Researcher: The site on PqqD, bacterial coenzyme PQQ synthesis protein D, mixes acidic, basic and greasy side chains across helices and loops. How can an antibody Fv satisfy them together?

The target is: MQTERLKTLAISDSGFIFDPSSGDTFNTNDIGIQIINLLKQGKDFNDIMDQLIEDYEVTENELEADLRDYIQTLKNYHMV

The starting Fv is: VH: QVQLQESGPGLVKPSETLSLTCTVSGFPVRKVDWHWVRQAPGKGLEWLGVIDFLGDTEYNTPFTSRLTISVDTSKNQFSLKLSSVTAADTAVYYCARESQEALDHWGQGTLVTVSS VL: EIVLTQSPDFQSVTPKEKVTITCRASQSVSDLLHWYQQKPDQSPKLLIKHASTLESGIPSRFSGSGSGTDFTLTINSLEAEDAATYYCQQSYSYPLTFGQGTKLEIK

Modeller: Every structure and binding effect here is a computational judgement from a predicted interface, not a measurement. H: and L: mark the binder's heavy and light chains, each numbered sequentially, and unprefixed residues are the target's.

Initially, H:Arg30 and H:Lys31 form salt bridges with Glu64 and Glu60 respectively, while H:Asp52 and H:Asp56 pair with Lys75. H:Phe53 rests against Met1, Phe45 and Ile71, and the light chain meets the target's N-terminus. Each round builds on the best design so far, the reference.

Researcher: Suppose we put serine in place of H:Phe27 and threonine in place of H:Asp56. What happens to binding?

Modeller: It probably weakens. H:Ser27 loses the ring's contact with Asn46, and H:Thr56 touches Lys75 without pairing with its charge. Either loss could matter.

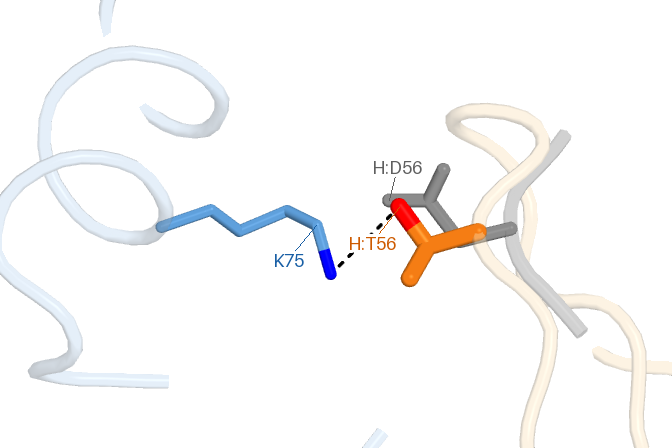
Threonine in place of H:Asp56 beside Lys75, with the old side chain gray, the new one orange and the target blue. Here and below, any dashes link polar atoms that lie close in one sampled model; the description keeps to bonds found in a majority of the models.

Researcher: Does tyrosine in place of H:Phe27, with asparagine in place of H:Asp56, enhance binding?

Modeller: No, predicted binding is about the same, so the reference stays. H:Tyr27 hydrogen-bonds to Asn46, and H:Asn56 trades the Lys75 salt bridge for a hydrogen bond to Gln72. These new bonds may offset what is lost.

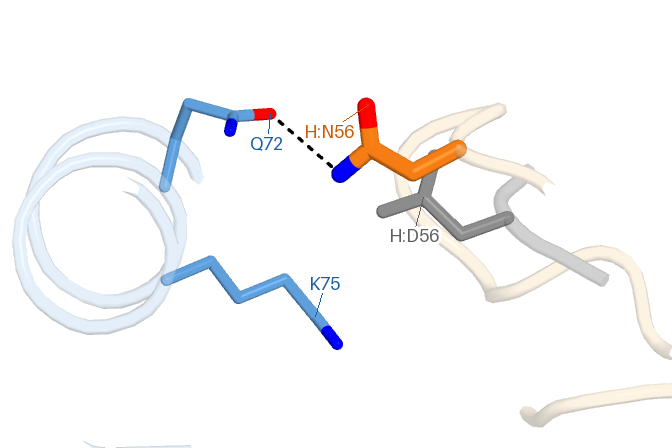
Asparagine in place of H:Asp56, with Gln72 and Lys75.

Researcher: Assume valine in place of H:Phe53 and leucine in place of L:Tyr92. Is binding predicted to drop?

Modeller: No, it's predicted to rise, and both mutations are kept. H:Val53 gives up Met1 and Ile71 but retains Phe45 and its backbone hydrogen bond to Arg68. L:Leu92 still lies against Glu4 and adds a backbone bond to Gln2, while H:Glu98 gains a bond to Met1's backbone. Smaller side chains may let the loops settle better, though neither mutation can take the credit alone.

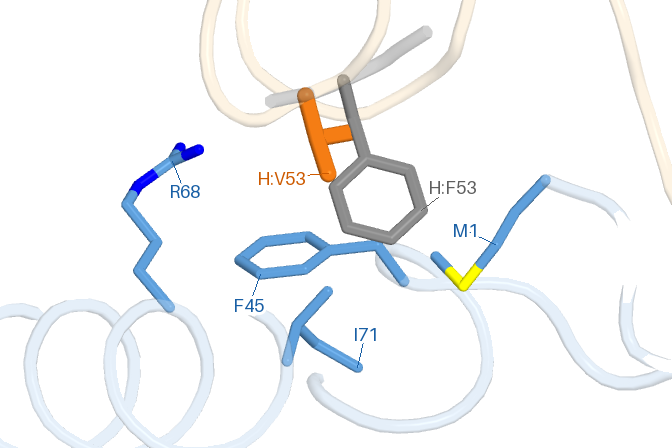
Valine in place of H:Phe53, with Met1, Phe45, Arg68 and Ile71.

Researcher: Would serine in place of H:Asp52, with leucine in place of H:Val53, be preferred over the reference?

Modeller: No, the reference is expected to bind better. Leucine makes the same contacts as valine, but H:Ser52 only grazes Lys75. The missing salt bridge is a plausible cause, although leucine's bulk could contribute.

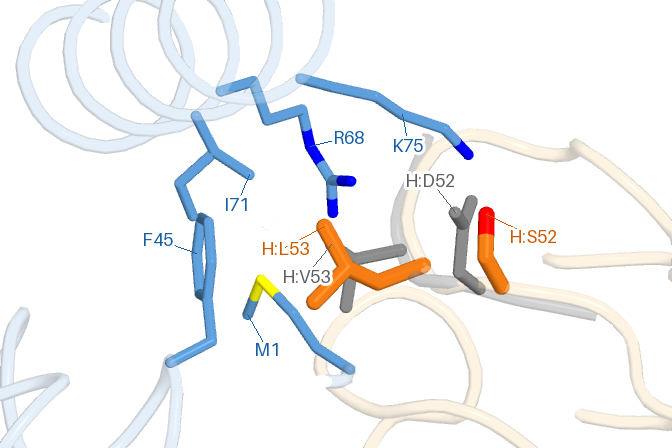
Leucine in place of H:Val53 and serine in place of H:Asp52, with Phe45, Arg68 and Lys75.

Researcher: Suppose we introduce phenylalanine in place of H:Glu98 and leucine in place of H:Ser99. How does binding respond?

Modeller: It probably weakens sharply. H:Phe98 loses the hydrogen bond to Met1's backbone, and H:Leu99 presses against Asp44, which serine hardly reaches. Greasy side chains may be poor partners for these polar groups, since they cannot replace hydrogen bonds to water.

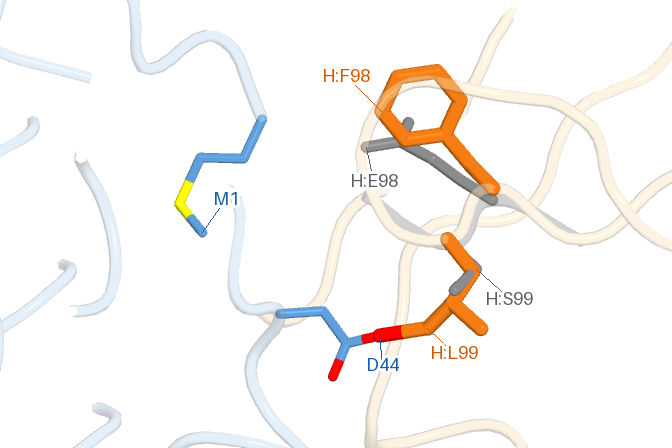
Phenylalanine in place of H:Glu98 and leucine in place of H:Ser99, with Met1 and Asp44.

Researcher: Does asparagine in place of H:Arg30, with tyrosine in place of H:Leu54, enhance binding?

Modeller: No, it greatly reduces predicted binding. In the reference, H:Arg30 pairs with Glu64, and H:Leu54 nestles among Arg68, Ile71, Gln72 and Lys75. The variant cannot be placed reliably on the target, so lost charge and added bulk are only guesses at the cause.

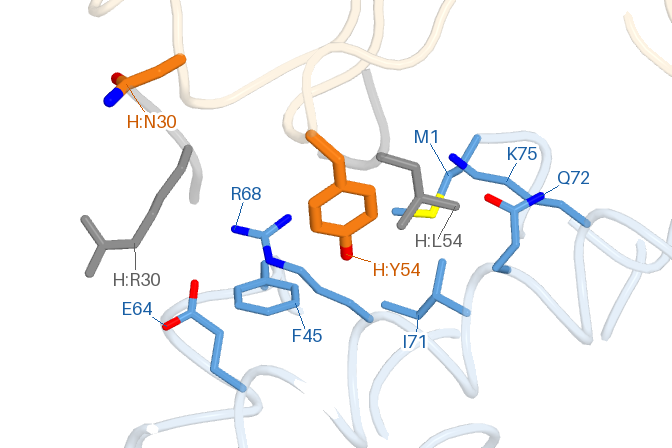
Tyrosine in place of H:Leu54 and asparagine in place of H:Arg30, with Glu64, Arg68, Ile71, Gln72 and Lys75.

Researcher: Assume glutamate in place of H:Asp52. Is binding predicted to drop?

Modeller: Yes, it's predicted to drop. The Lys75 salt bridge survives, and the longer side chain reaches Met1's backbone. However, H:Glu98 loses its own bond there, and H:Glu101 loses its bond to Thr3's backbone. The extra length seems to disturb how the N-terminus is held.

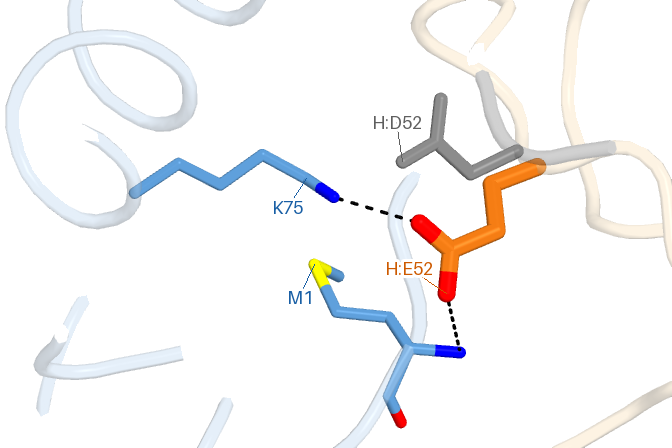
Glutamate in place of H:Asp52, with Met1 and Lys75.

Researcher: Would serine in place of H:Gln100, with histidine in place of L:Ser91, be preferred over the reference?

Modeller: Yes, it's predicted to bind better and becomes the reference. H:Ser100 exchanges bonds to Asp44 and Asp47 for one to Gly42's backbone, and L:His91 loses a backbone bond to Gln2. Meanwhile, H:Glu101 settles against Met1 and Thr3. That closer fit may help, but the contacts don't show which mutation is responsible.

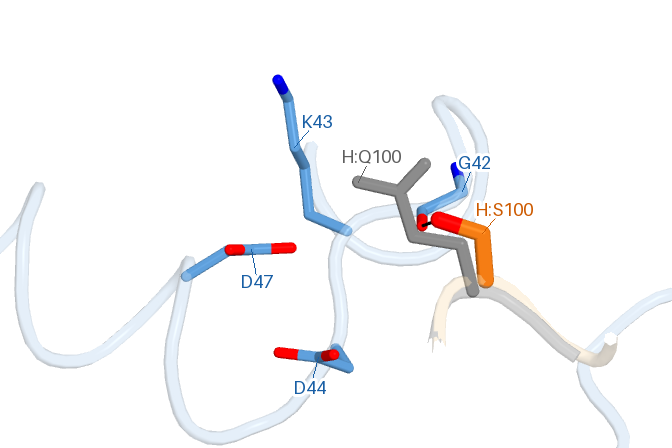
Serine in place of H:Gln100, with Gly42, Lys43, Asp44 and Asp47.

Researcher: Suppose we put arginine in place of H:Lys31. What happens to binding?

Modeller: It likely improves, and the mutation carries forward. Arginine keeps lysine's contacts with Phe45, Asn46 and Glu60. It adds salt bridges to Asp50 and Glu64, a hydrogen bond to Asn46 and contact with Met49. Its broad guanidinium group donates hydrogen bonds in several directions, which probably suits this acidic cluster.

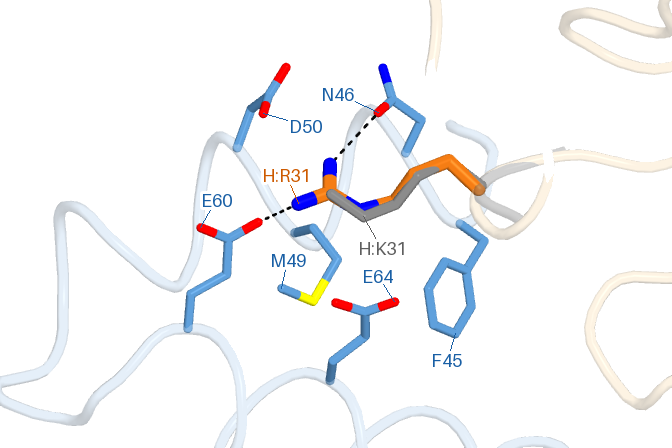
Arginine in place of H:Lys31, with Phe45, Asn46, Met49, Asp50, Glu60 and Glu64.

Researcher: Does glutamine in place of L:Tyr94 enhance binding?

Modeller: No, modelled binding is essentially unaltered, and tyrosine stays. The ring leans on Gln2 whereas glutamine only brushes it, suggesting that this contact contributes little.

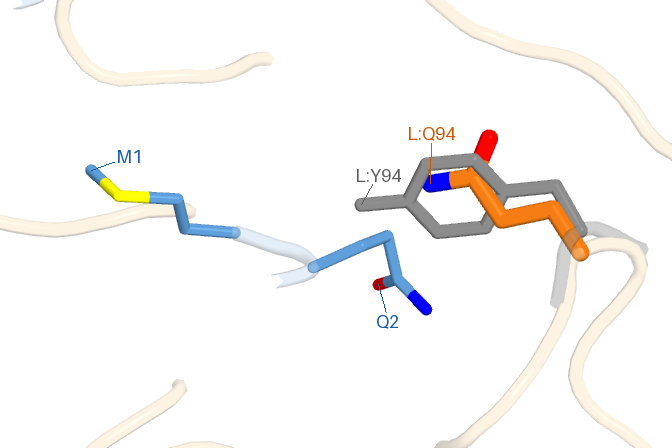
Glutamine in place of L:Tyr94, with Met1 and Gln2.

Researcher: Assume glutamine in place of L:Ser93. Is binding predicted to drop?

Modeller: No, it's predicted to stay level, so the reference stands. Both residues scarcely reach Gln2, and the longer side chain finds no new partner.

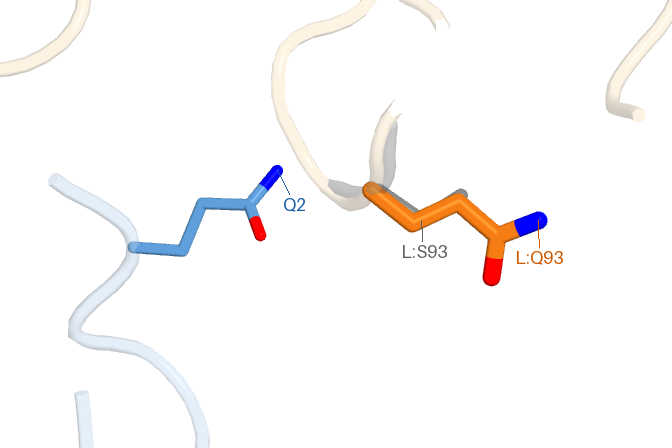
Glutamine in place of L:Ser93, with Gln2.

Researcher: Would glutamate in place of L:Ser93 be preferred over the reference?

Modeller: No, neither is expected to bind better, and serine remains. Glutamate also just skims Gln2, so this position seems too peripheral for the charge to matter.

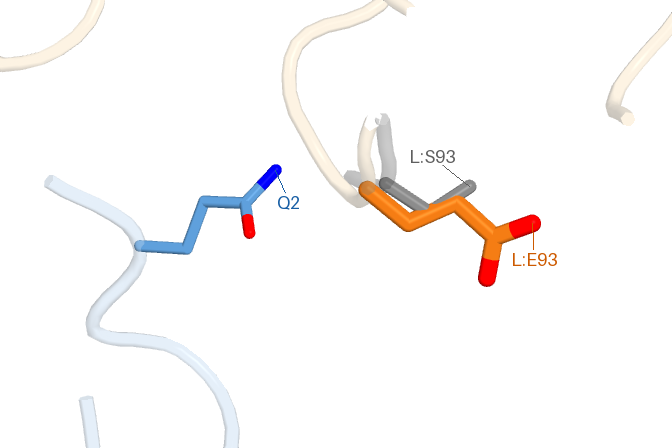
Glutamate in place of L:Ser93, with Gln2.

Researcher: Suppose we introduce tyrosine in place of H:Arg31 and glutamate in place of H:Val53. What becomes of binding?

Modeller: It probably gets much weaker. H:Tyr31 still touches Phe45 and Asn46 and hydrogen-bonds to Glu60, but arginine's salt bridges are gone. H:Glu53 loses contact with Phe45. Removing a positive charge while adding a negative one plausibly works against this acidic neighborhood.

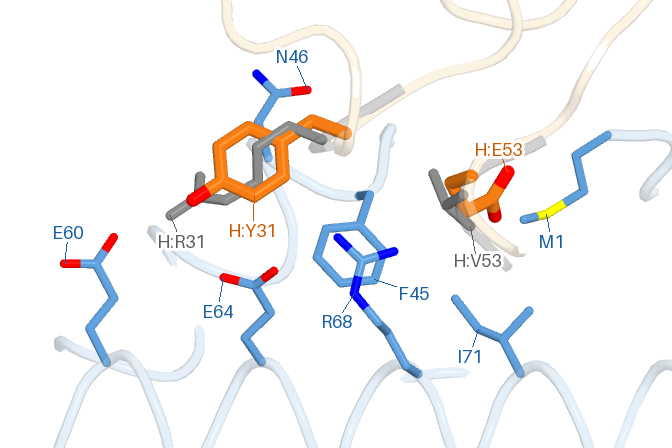
Tyrosine in place of H:Arg31 and glutamate in place of H:Val53, with Phe45, Asn46, Glu60, Glu64 and Arg68.

Researcher: Does lysine in place of H:Arg30 enhance binding?

Modeller: No, computed binding hardly changes, and arginine stays. In the current reference it pairs with both Glu60 and Glu64, but sits near the like charge of Arg68. Lysine keeps only the Glu64 bridge and avoids that close approach, so the effects may balance.

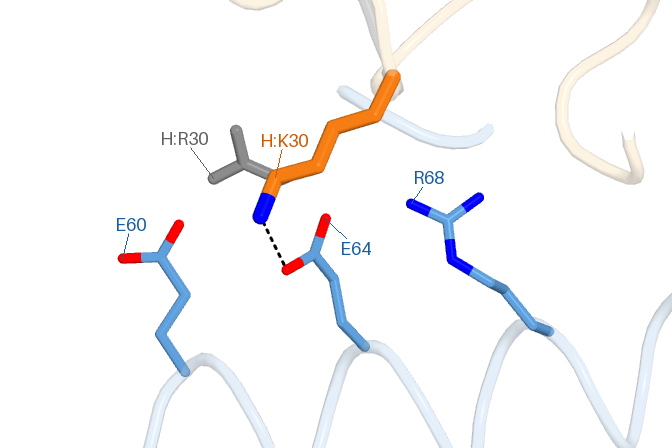
Lysine in place of H:Arg30, with Glu60, Glu64 and Arg68.

Researcher: Assume lysine in place of H:Ser100 and glutamine in place of L:Asp31. Is binding predicted to drop?

Modeller: No, it's predicted to hold steady, and neither is kept. H:Lys100 swaps the Gly42 bond for a backbone bond to Asp44 and a salt bridge with Asp47. L:Gln31 removes a negative charge near Glu4. Both look helpful, so the contacts don't explain the lack of gain.

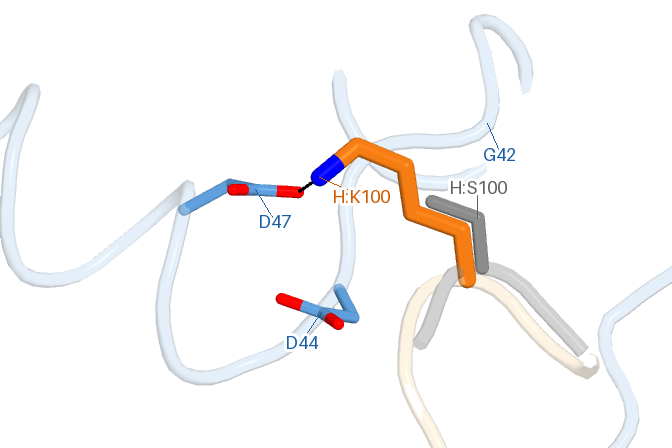
Lysine in place of H:Ser100, with Gly42, Asp44 and Asp47.

Researcher: Would asparagine in place of H:Ser100, with glycine in place of H:Glu101, be preferred over the reference?

Modeller: No, the reference is predicted to bind better. H:Asn100 keeps the Gly42 bond and adds bonds to Asp44 and Asp47. But H:Gly101 lets go of Met1 and Thr3, and H:Glu98 loses its Met1 bond. A looser hold on the N-terminus may outweigh the additions.

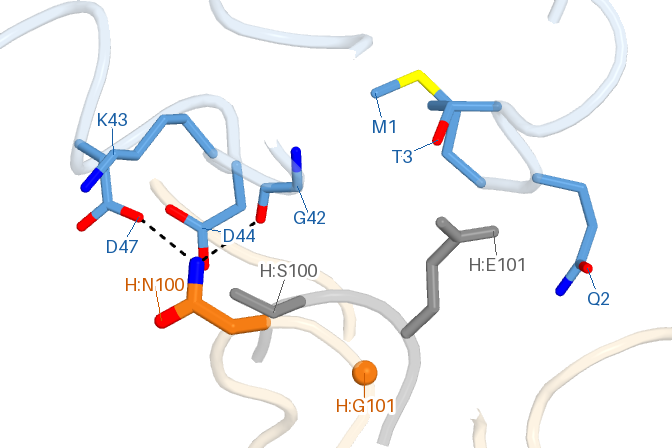
Asparagine in place of H:Ser100 and glycine in place of H:Glu101, with Met1, Thr3, Gly42, Asp44 and Asp47.

Researcher: Suppose we put serine in place of H:Arg30 and phenylalanine in place of H:Val53. What happens to binding?

Modeller: It likely falls steeply. H:Ser30 keeps the backbone bond to Arg68 but loses Glu60 and Glu64, and neighboring H:Arg31 loses its Asp50 bridge and its backbone bond with Asn46. H:Phe53 regains Met1 and Ile71, which apparently cannot make up for the disrupted charge pairing.

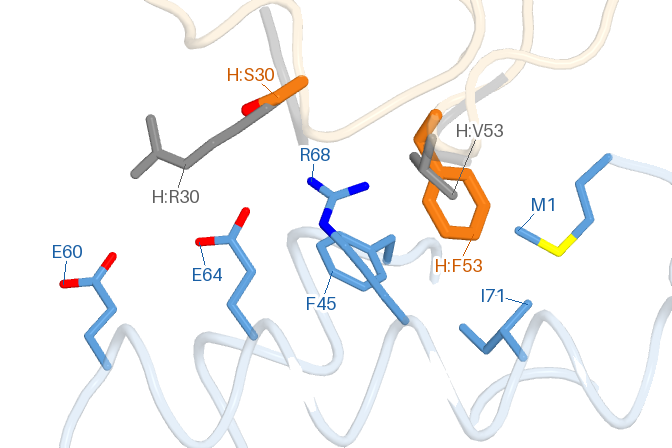
Phenylalanine in place of H:Val53 and serine in place of H:Arg30, with Met1, Phe45, Glu60, Glu64 and Ile71.

Researcher: Does tyrosine in place of H:Arg30, with leucine in place of H:Glu98, enhance binding?

Modeller: No, predicted binding is far weaker. H:Tyr30 lies against Glu64 but forms no salt bridges, and H:Arg31 loses its own bridge to Glu64. H:Leu98 gives up the hydrogen bond to Met1's backbone. The damage could come from either region or both.

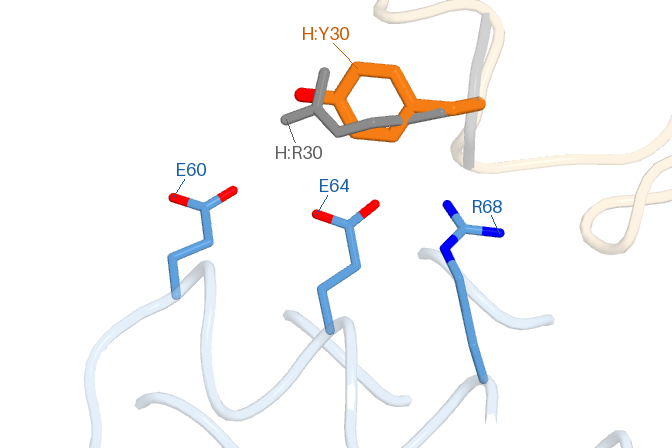
Tyrosine in place of H:Arg30, with Glu60, Glu64 and Arg68.

Researcher: Which design comes out best overall?

Modeller: The one with arginine in place of H:Lys31, valine in place of H:Phe53, serine in place of H:Gln100, histidine in place of L:Ser91 and leucine in place of L:Tyr92. It is predicted to bind far better than the start, with a confidently modelled interface.

Its sequence is: VH: QVQLQESGPGLVKPSETLSLTCTVSGFPVRRVDWHWVRQAPGKGLEWLGVIDVLGDTEYNTPFTSRLTISVDTSKNQFSLKLSSVTAADTAVYYCARESSEALDHWGQGTLVTVSS VL: EIVLTQSPDFQSVTPKEKVTITCRASQSVSDLLHWYQQKPDQSPKLLIKHASTLESGIPSRFSGSGSGTDFTLTINSLEAEDAATYYCQQHLSYPLTFGQGTKLEIK

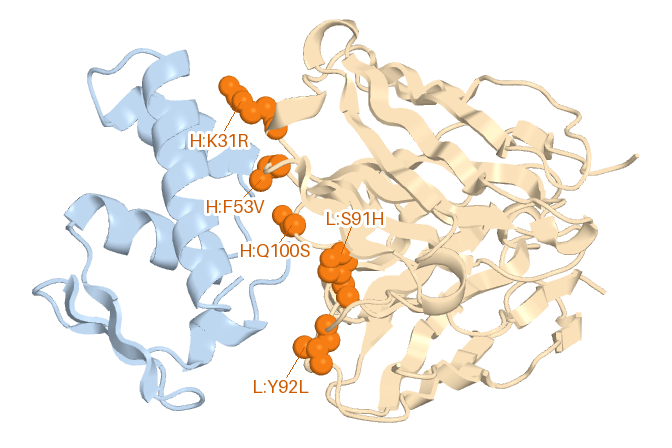
The whole final complex, with the target pale blue, the binder pale orange and side chains that differ from the start as orange spheres.

Researcher: So what does this target want from a binder?

Modeller: The predictions favor positive charge facing Asp50, Glu60 and Glu64. H:Arg31 has the clearest support, because its gain comes from a single mutation. At H:30, arginine or lysine serves, while every uncharged replacement fares far worse, though always alongside another mutation.

They also favor the short acid H:Asp52 opposite Lys75, and compact, hydrophobic H:Val53 against Phe45, with H:Leu54 beside it. H:Glu98 and H:Glu101 hold the target's N-terminus through hydrogen bonds. The support for H:Val53 with L:Leu92, and for H:Ser100 with L:His91, applies to each pair together. L:93 and L:94 tolerate the polar replacements tried.

On these predictions, avoid neutralizing H:30 or H:31, lengthening H:Asp52, making H:98 greasy or stripping the side chain from H:101. Judge any new contact by what its neighbors lose.